An aspartate sits on a helix beside a patch of leucines and valines, placing a negative charge at the edge of an otherwise greasy surface. It belongs to the target, an ArsR family transcriptional regulator from Ralstonia syzygii, of which this sequence may be a single domain.

Target: MPENLRAARLCHDHLAGQLGTDVSARLLERGWIVRHDDAHTAYDVTAAGERAFAVIGIDVTALRGARRRFAYGCMDWSERRPHLAGALGAALAERCLALGWLARQKHSRALTLTDAGVAGLRAWLVSE

Starting nanobody (VHH): EVQLVESGGGLVQAGGSLRLSCVASGIDVLKHNLAWYRQPPGNERDWVATIGLFKIKYADSVKGRFTVSRDNAKNTLYLQMNSLEPEDTATYYCWDKNNRIWGQGTLVTVSS

Backbone model:
């Protein structure tokens, strides 16, 4: 797999690669998403997570009502760690693109992490 | 072309301090998962510390003594090493996880 695809890419409609798996791991560390009991892949969103997602314009309640799976860990082929998939994963990817935190690369699934994305993701995921 | 160039190694007495630098070119150090590894003489490379987008992690053997940081203006990764012990003697390497690129290494020798 090319280096730019390993760094950050879309897997269908959600964030994958080094960035996608780092974001997913950080969401778990913050306690914003949690693993379902005994389920290896399904995630739930905590009250703190719902507030955190709302800060960046993601309505978790609306996503729970969607027809697709709400949230789960998808094993990332290149990183051998899960990345966030489902309605929540798609909403996160879409929101990062809309905010200009990530940009699509021409003729590729690869994503570019912008300077705004470094600042925005850190302000969201690292700050209180 | 991506390059990592370590410097700052040398001979130091136990209890002393050193700061290692890793100057990067071809990447932005704020956007990459970067790490320090070390290779003691005759041994495999051991992980020392990682600085990623969202967190910093340290090996248990260096916690409280070593600090990793980066300076975007100089595009440089640092390793501040305090309270050095003879067991810290190694060649220290900078690693860019995103590109899977090593630096050339810088030798640190800690004498008792």
């Amino acid at each position: 797999m090319p280096e730019n695809l390993r760094a950050a890419r879309l897997c269908h409609d959600h964030l994958a690669g080094q960035l996608g798996t780092d974001v997913s791991a950080r969401l778990l560390e913050r306690g914003w998403i949690v693993r379902h009991d005994d389920a290896h892949t399904a995630y739930d969103v905590t009250a703190a997570g719902e507030r955190a997602f709302a800060v960046i314009g993601i309505d978790v309640t609306a996503l729970r009502g969607a027809r697709r799976r709400f949230a789960y860990g998808c094993m990332d082929w290149s990183e051998r760690r899960p990345h966030l998939a489902g309605a929540l994963g798609a909403a996160l990817a879409e929101r990062c693109l809309a905010l200009g935190w990530l940009a699509r690369q021409k003729h590729s699934r690869a994503l570019t992490l912008t300077d705004a994305g470094v600042a925005g993701l850190r302000a969201w995921l690292v700050s209180e | 072309e991506v390059q990592l160039v370590e410097s700052g190694g040398g001979l130091v007495q136990a209890g002393g301090s050193l700061r290692l630098s890793c100057v990067a070119s071809g990447i932005d150090v704020l956007k990459h998962n970067l790490a320090w590894y070390r290779q003691p003489p005759g041994n495999e490379r051991d992980w020392v510390a990682t600085i990623g987008l969202f967190k910093i992690k340290y090996a248990d053997s260096v916690k409280g003594r070593f600090t990793v940081s980066r300076d975007n203006a100089k595009n440089t990764l640092y390793l501040q090493m305090n309270s050095l012990e003879p067991e810290d003697t190694a060649t220290y390497y900078c690693w860019d996880k995103n590109n899977r690129i090593w630096g050339q290494g810088t030798l640190v020798t800690v004498s008792s």

Numbering is sequential along each chain and follows no antibody scheme. All structures and effects on binding are computational judgments, drawn from a prediction model's assessment of the interface, and none is measured.

That aspartate is the target's D22. At the start it hydrogen-bonds to the binder's N33 in CDR1, while CDR2 lies against the neighboring hydrophobic patch and CDR3 reaches the target's Q18. Mutations are always in the binder, and each trial is built on and compared with the running best.

Trial 1 pairs L30I in CDR1, where the leucine grazes the target's V118, with N98T in CDR3, where the asparagine packs against and hydrogen-bonds to the target's Q18. The modelled interface improves, and both mutations are carried forward. I30 still only brushes V118. T98 keeps the Q18 bond and adds contact with the target's A7 and a backbone hydrogen bond to R6, while the binder's K97 gains a salt bridge to E79. Better seating of CDR3 is a plausible reason, though neither mutation is tested alone.

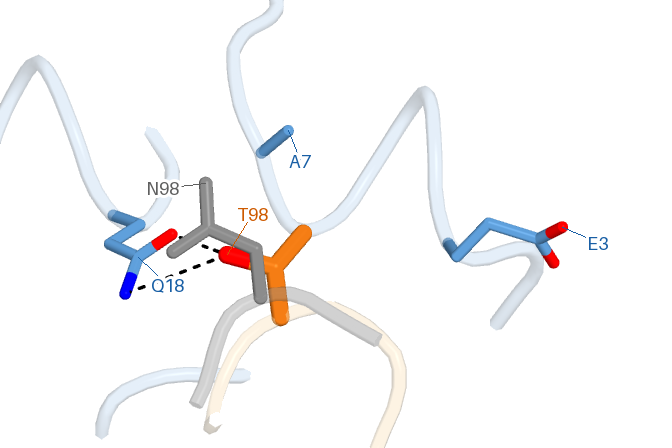
N98T is shown near E3, A7 and Q18, with the old side chain gray, the new one orange and target residues blue. Throughout, dashed lines are the polar contacts of just the one model drawn; some don't hold up in repeat predictions, and the text doesn't count them.

Trial 2 makes L53S in CDR2, replacing a leucine that rests on the target's V118 and R122 and forms a backbone hydrogen bond to R122. This is predicted to weaken binding sharply. The serine bonds to D22 instead, and the binder's K31 stops packing on L113. The new polar contacts apparently cannot repay the lost hydrophobic ones.

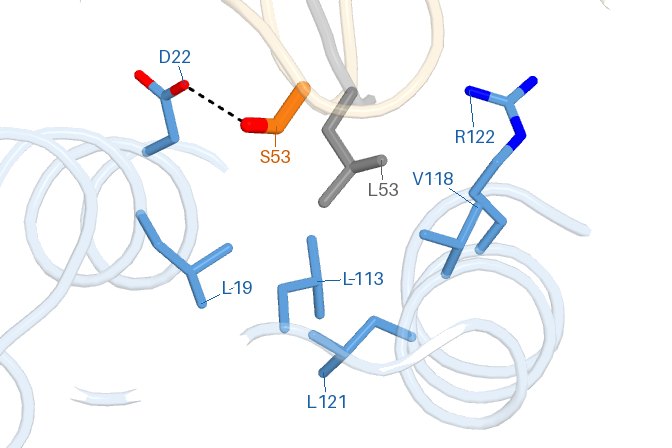
L53S is shown with the target's D22, V118 and R122.

Trial 3 combines L53K, at that same leucine on V118 and R122, with F54W, whose phenylalanine covers the target's D22, V23, R26, L121, L125 and V126. The variant underperforms badly in silico. The model cannot place it reliably, so there are no contacts to interpret. A positive charge near R122 or an oversized ring could each be responsible.

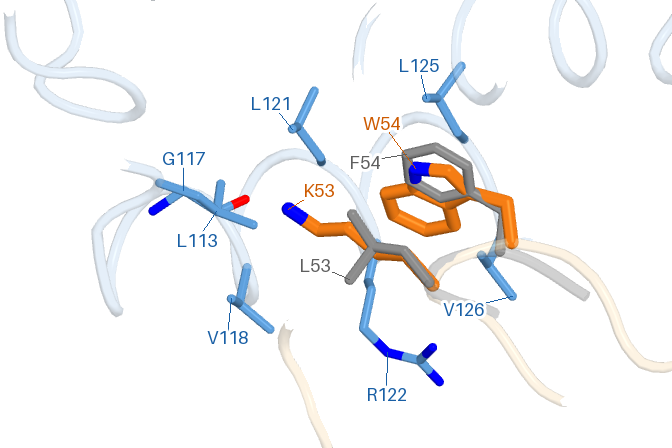
L53K and F54W are laid onto the earlier design's pose, near the target's V118, L121, R122 and L125.

Trial 4 is T98E, at the threonine that contacts the target's R6, A7 and Q18. The modelled interaction gets much weaker. Glutamate merely packs on Q18, with both hydrogen bonds gone, and the binder's K31 and L53 lose packing on L113 and R122 respectively. An acid may be unwelcome so near the target's E3.

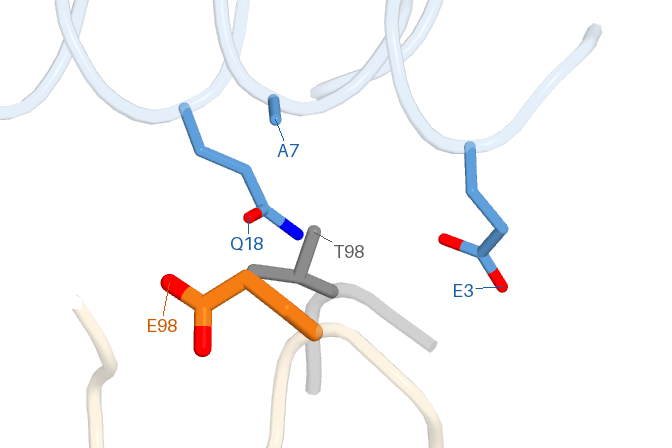
T98E is shown with the target's E3, A7 and Q18.

Trial 5, L53Y, puts a phenolic ring in place of the leucine on V118 and R122. The mutation is predicted to be damaging. Tyrosine keeps the backbone bond to R122, but its side chain lies against the target's Q18, L19, D22 and L113. It may be too large for the leucine's spot, and the wider contact does not compensate.

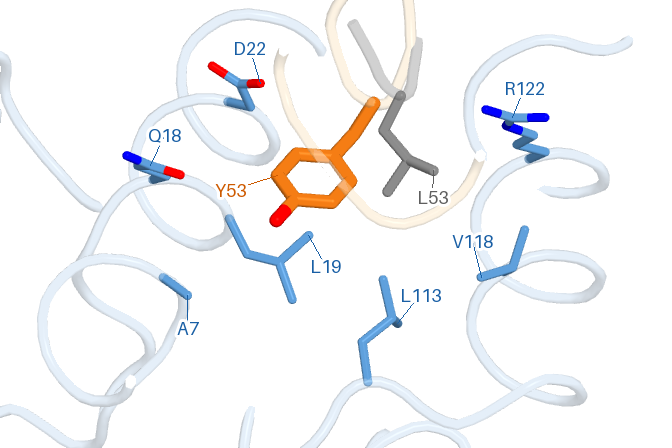
L53Y is shown with the target's Q18, L19, D22, L113, V118 and R122.

Trial 6 joins N33Y, at the asparagine bonded to D22, with K55R, at a CDR2 lysine that forms a salt bridge with the target's E29. The modelled interface deteriorates. Y33 packs on Q18 and D22 without the hydrogen bond. R55 bridges both D22 and E29 and rests on A25 and R26, but approaches the target's positive R81. The missing bond is a reasonable suspect, although the pair cannot be separated here.

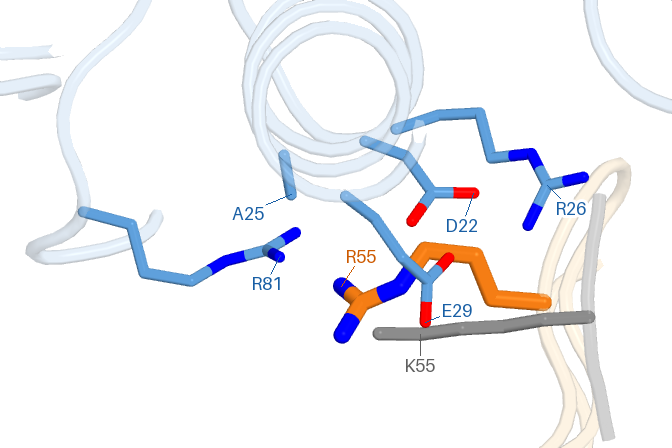
K55R is shown with the target's D22, A25, R26, E29 and R81.

Trial 7 makes F54L, shrinking the ring that spans the target's D22, V23, R26, L121, L125 and V126. This is predicted to strengthen binding, and L54 joins the running best. The leucine keeps D22, V23, L121 and L125. Beside it, the binder's L53 now reaches L121, and K55 moves its salt bridge from E29 to D22. A smaller, flexible hydrophobe seems to let the whole loop settle more snugly.

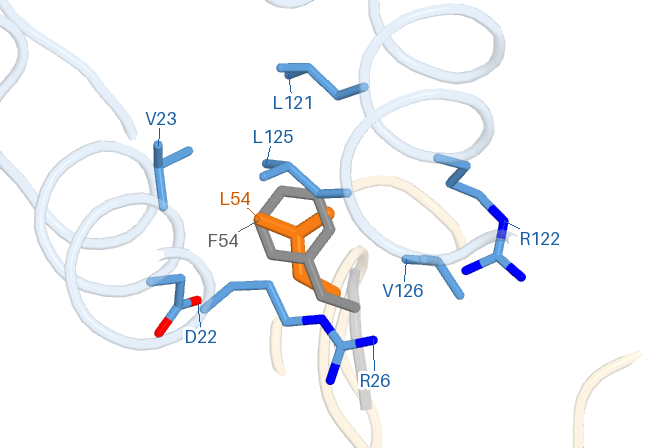
F54L is shown with the target's D22, V23, R26, L121, L125 and V126.

Trial 8, N33L, swaps the amide bonded to D22 for a hydrocarbon of similar size. The predicted damage is large. L33 touches only Q18, and the binder's K55 also loses its salt bridge to D22. The target's carboxylate is stripped of these polar partners, which probably explains the cost.

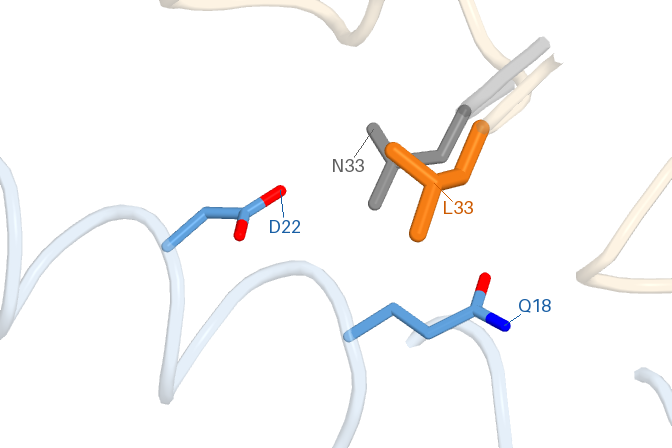
N33L is shown with the target's Q18 and D22.

Trial 9 introduces K97R and T98R in CDR3, where the lysine pairs with the target's E79 and the threonine contacts R6, A7 and Q18. The variant underperforms in silico. R97 keeps the salt bridge, and R98 keeps A7 and the backbone bond to R6. The Q18 bond disappears, as does the packing of the binder's R100 on R6. A long cation may fit poorly near R6, but either arginine could be at fault.

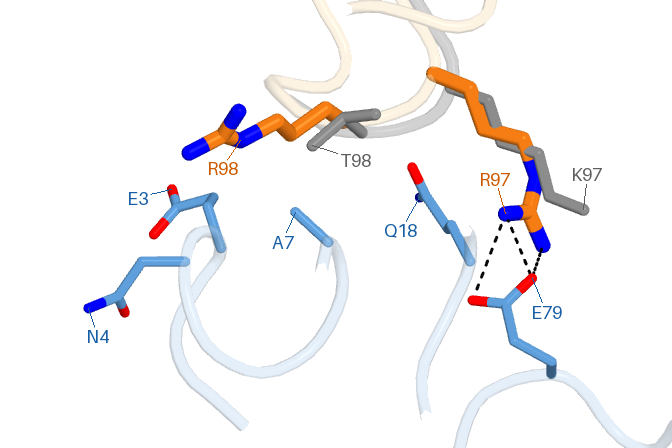
K97R and T98R are shown with the target's E3, A7, Q18 and E79.

Trial 10 repeats L53S with L54 now present, so the leucine being removed touches the target's L121 as well as V118 and R122. Again the modelled interface deteriorates severely, and this time no dependable pose emerges. Serine likely has too little nonpolar surface for this spot, whichever of the two neighbors it has.

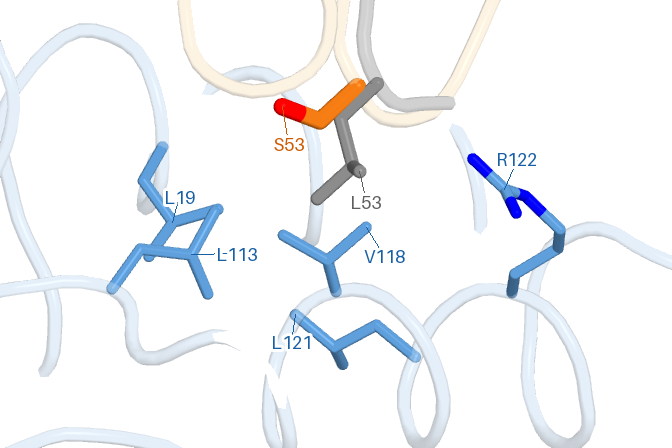
L53S is shown with the target's V118, L121 and R122.

Trial 11 tries L53F, an aromatic ring at the leucine nestled against V118, L121 and R122. It is predicted to weaken binding greatly. F53 retains those contacts and adds L19 and L113, so its own contacts do not explain the result. However, the binder's L54 leaves L121, and K55 shifts from D22 back to E29, suggesting that the ring displaces the rest of CDR2.

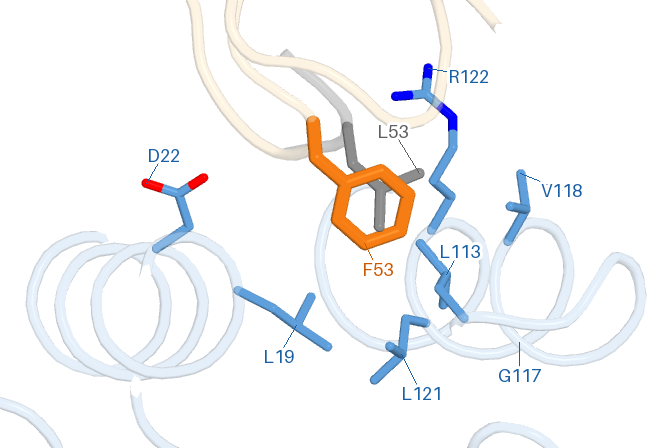
L53F is shown with the target's L19, L113, V118, L121 and R122.

Trial 12 is K31S in CDR1. This lysine forms a salt bridge with the target's D115, hydrogen-bonds to the backbone of L113, and packs on L113 and V118. The modelled interaction gets far weaker, and the binder's position becomes uncertain. Serine presumably lacks both the reach and the charge to do those jobs.

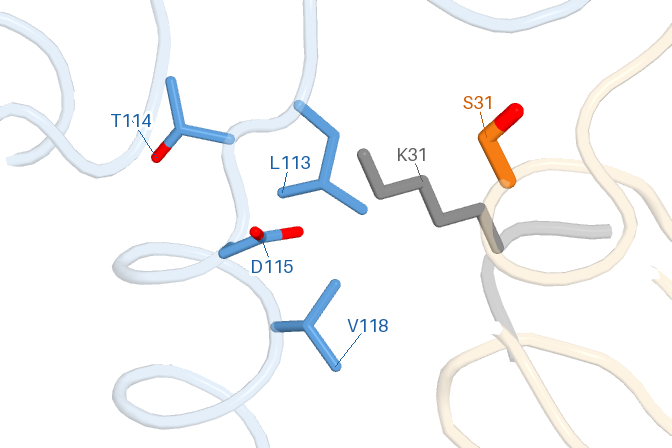
K31S is shown with the target's L113, D115 and V118.

Trial 13, N33D, turns the amide bonded to the target's D22 into an acid of nearly identical shape. The change is predicted to be damaging. Like charges now face each other in place of the hydrogen bond, and the binder's T98 loses contact with A7. With size preserved, the loss points to the need for a hydrogen bond donor.

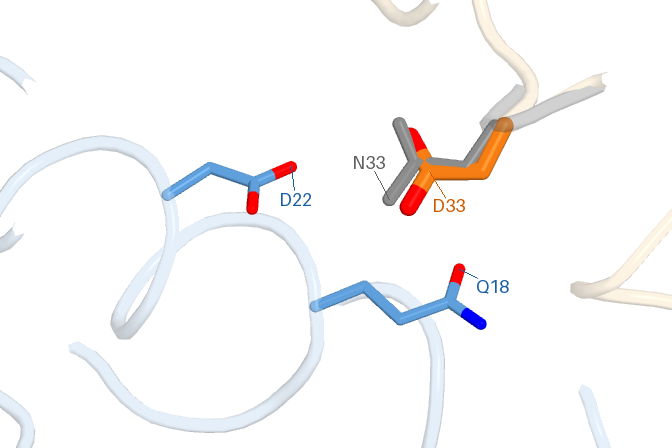
N33D is shown with the target's Q18 and D22.

Trial 14 makes K97N, removing the lysine that pairs with the target's E79. It is predicted to be tolerated, with no clear gain, so K97 stays. N97 has a backbone hydrogen bond to Q18 and no salt bridge. Either the E79 pairing contributes little or the new bond offsets its loss.

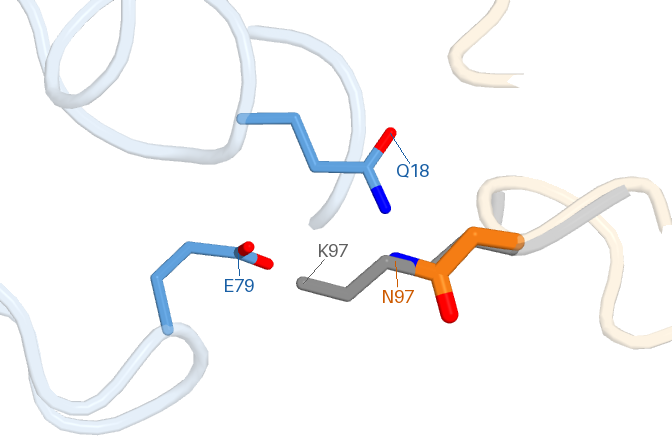
K97N is shown with the target's Q18 and E79.

Trial 15 combines I30V, at the isoleucine resting on the target's V118, with K55R, at the lysine that bridges to D22 and lies near R81. The modelled interface is about as good as before, and neither mutation is kept. V30 still touches V118. R55 pairs with both D22 and E29 and adds packing on A25 and R26, yet these extra contacts bring no net benefit. This hints that N33Y caused the loss in trial 6, although the backgrounds differ.

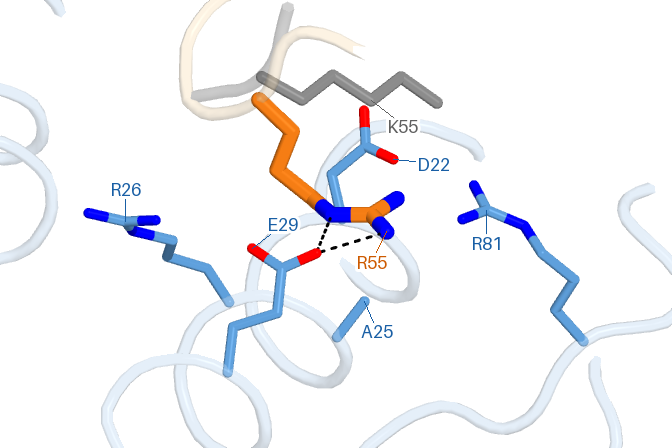
K55R is shown with the target's D22, A25, R26, E29 and R81.

Trial 16, T98L, replaces the threonine that packs on the target's A7 and hydrogen-bonds to R6 and Q18. The variant outperforms the running best in silico and takes its place. Leucine gives up the Q18 bond, keeps the backbone bond to R6, and packs across E3, R6 and A7. Covering the nonpolar parts of this helix appears to be worth more than the bond it sacrifices.

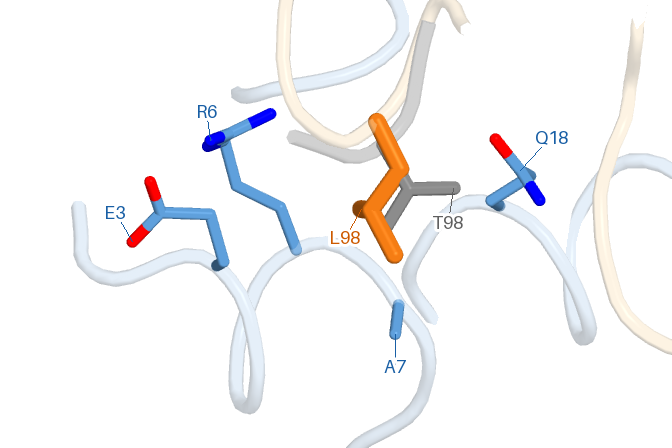
T98L is shown with the target's E3, R6, A7 and Q18.

Trial 17 makes K31D, reversing the charge of the lysine that engages the target's L113, D115 and V118. Predicted binding weakens drastically, and the model finds no reliable placement. A short acid would lose the lysine's packing and could repel D115. Since neutral serine also fares very poorly, losing the lysine may be explanation enough.

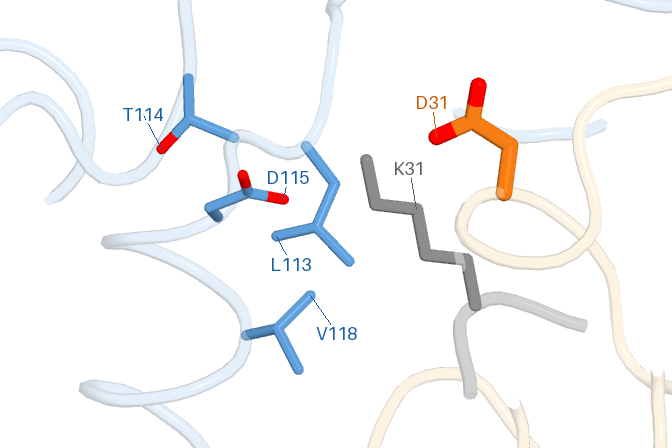
K31D is shown with the target's L113, D115 and V118.

Trial 18 pairs I30F, at the isoleucine now touching the target's V118 and R122, with L98I, at the leucine on E3, R6 and A7. The modelled interaction gets weaker. F30 makes no consistent contact with the target. I98 keeps the backbone bond to R6 but trades packing on R6 for Q18, and the binder's K97 loses its bridge to E79. Either change in shape could account for the decline.

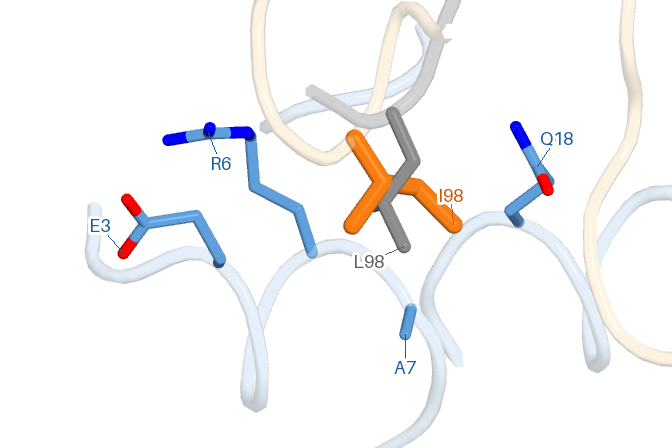
L98I is shown with the target's E3, R6, A7 and Q18.

Trial 19, L53I, moves the branch point of the side chain that sits on the target's V118, L121 and R122. The mutation is predicted to weaken binding. Isoleucine preserves the backbone bond to R122 but packs on L113 instead of the leucine's partners. Because size and hydrophobicity hardly change, shape is the likely cause.

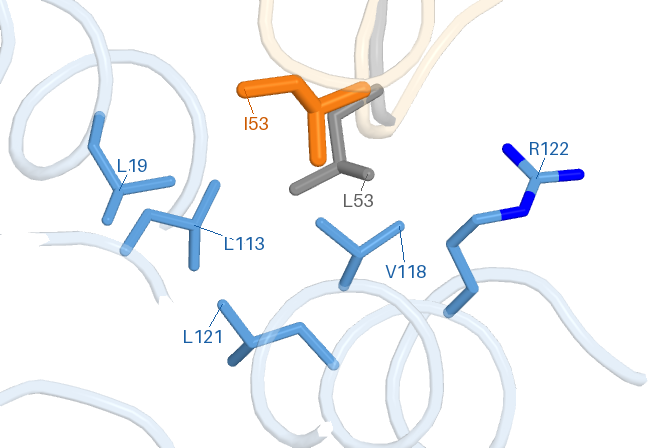
L53I is shown with the target's L113, V118, L121 and R122.

The best design overall is the one from trial 16, which differs from the start by L30I, F54L and N98L. It far outperforms the starting nanobody in silico, and its interface is predicted with confidence.

Final design: EVQLVESGGGLVQAGGSLRLSCVASGIDVIKHNLAWYRQPPGNERDWVATIGLLKIKYADSVKGRFTVSRDNAKNTLYLQMNSLEPEDTATYYCWDKLNRIWGQGTLVTVSS

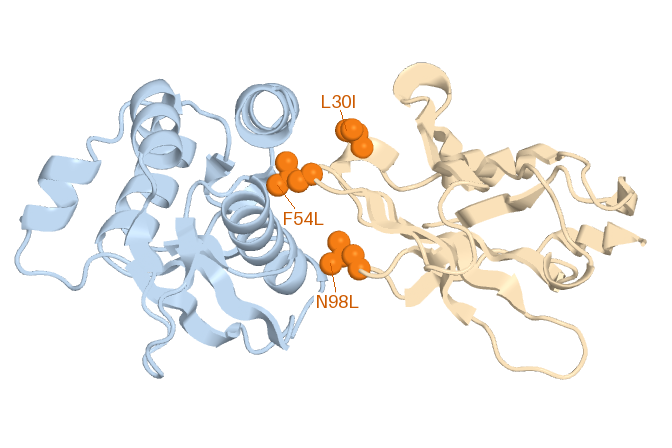
The whole final complex is shown with the target pale blue, the binder pale orange and the side chains that differ from the start as orange spheres.

The predictions favor leucines at binder positions 53 and 54, covering the target patch formed by V23, V118, L121, R122 and L125. Position 53 is especially exacting, since smaller, aromatic and differently branched replacements all do worse. Around this core, they favor lysine at 31 for the target's D115 and L113, and asparagine at 33 to donate a hydrogen bond to D22, supported by a positive side chain at 55. At 98, leucine against the target's E3, R6 and A7 does best. There appears to be more latitude at 97, where asparagine is tolerated, and at 30, where the better designs carry a modest aliphatic residue.

The predictions argue against acids at 31, 33 and 98, a short side chain at 31, a hydrocarbon at 33, and rings at 53 or 54. Extra contacts alone are a poor guide on this target, which seems to prefer well-fitting aliphatic side chains on its helices with polar partners kept in place for D22 and D115.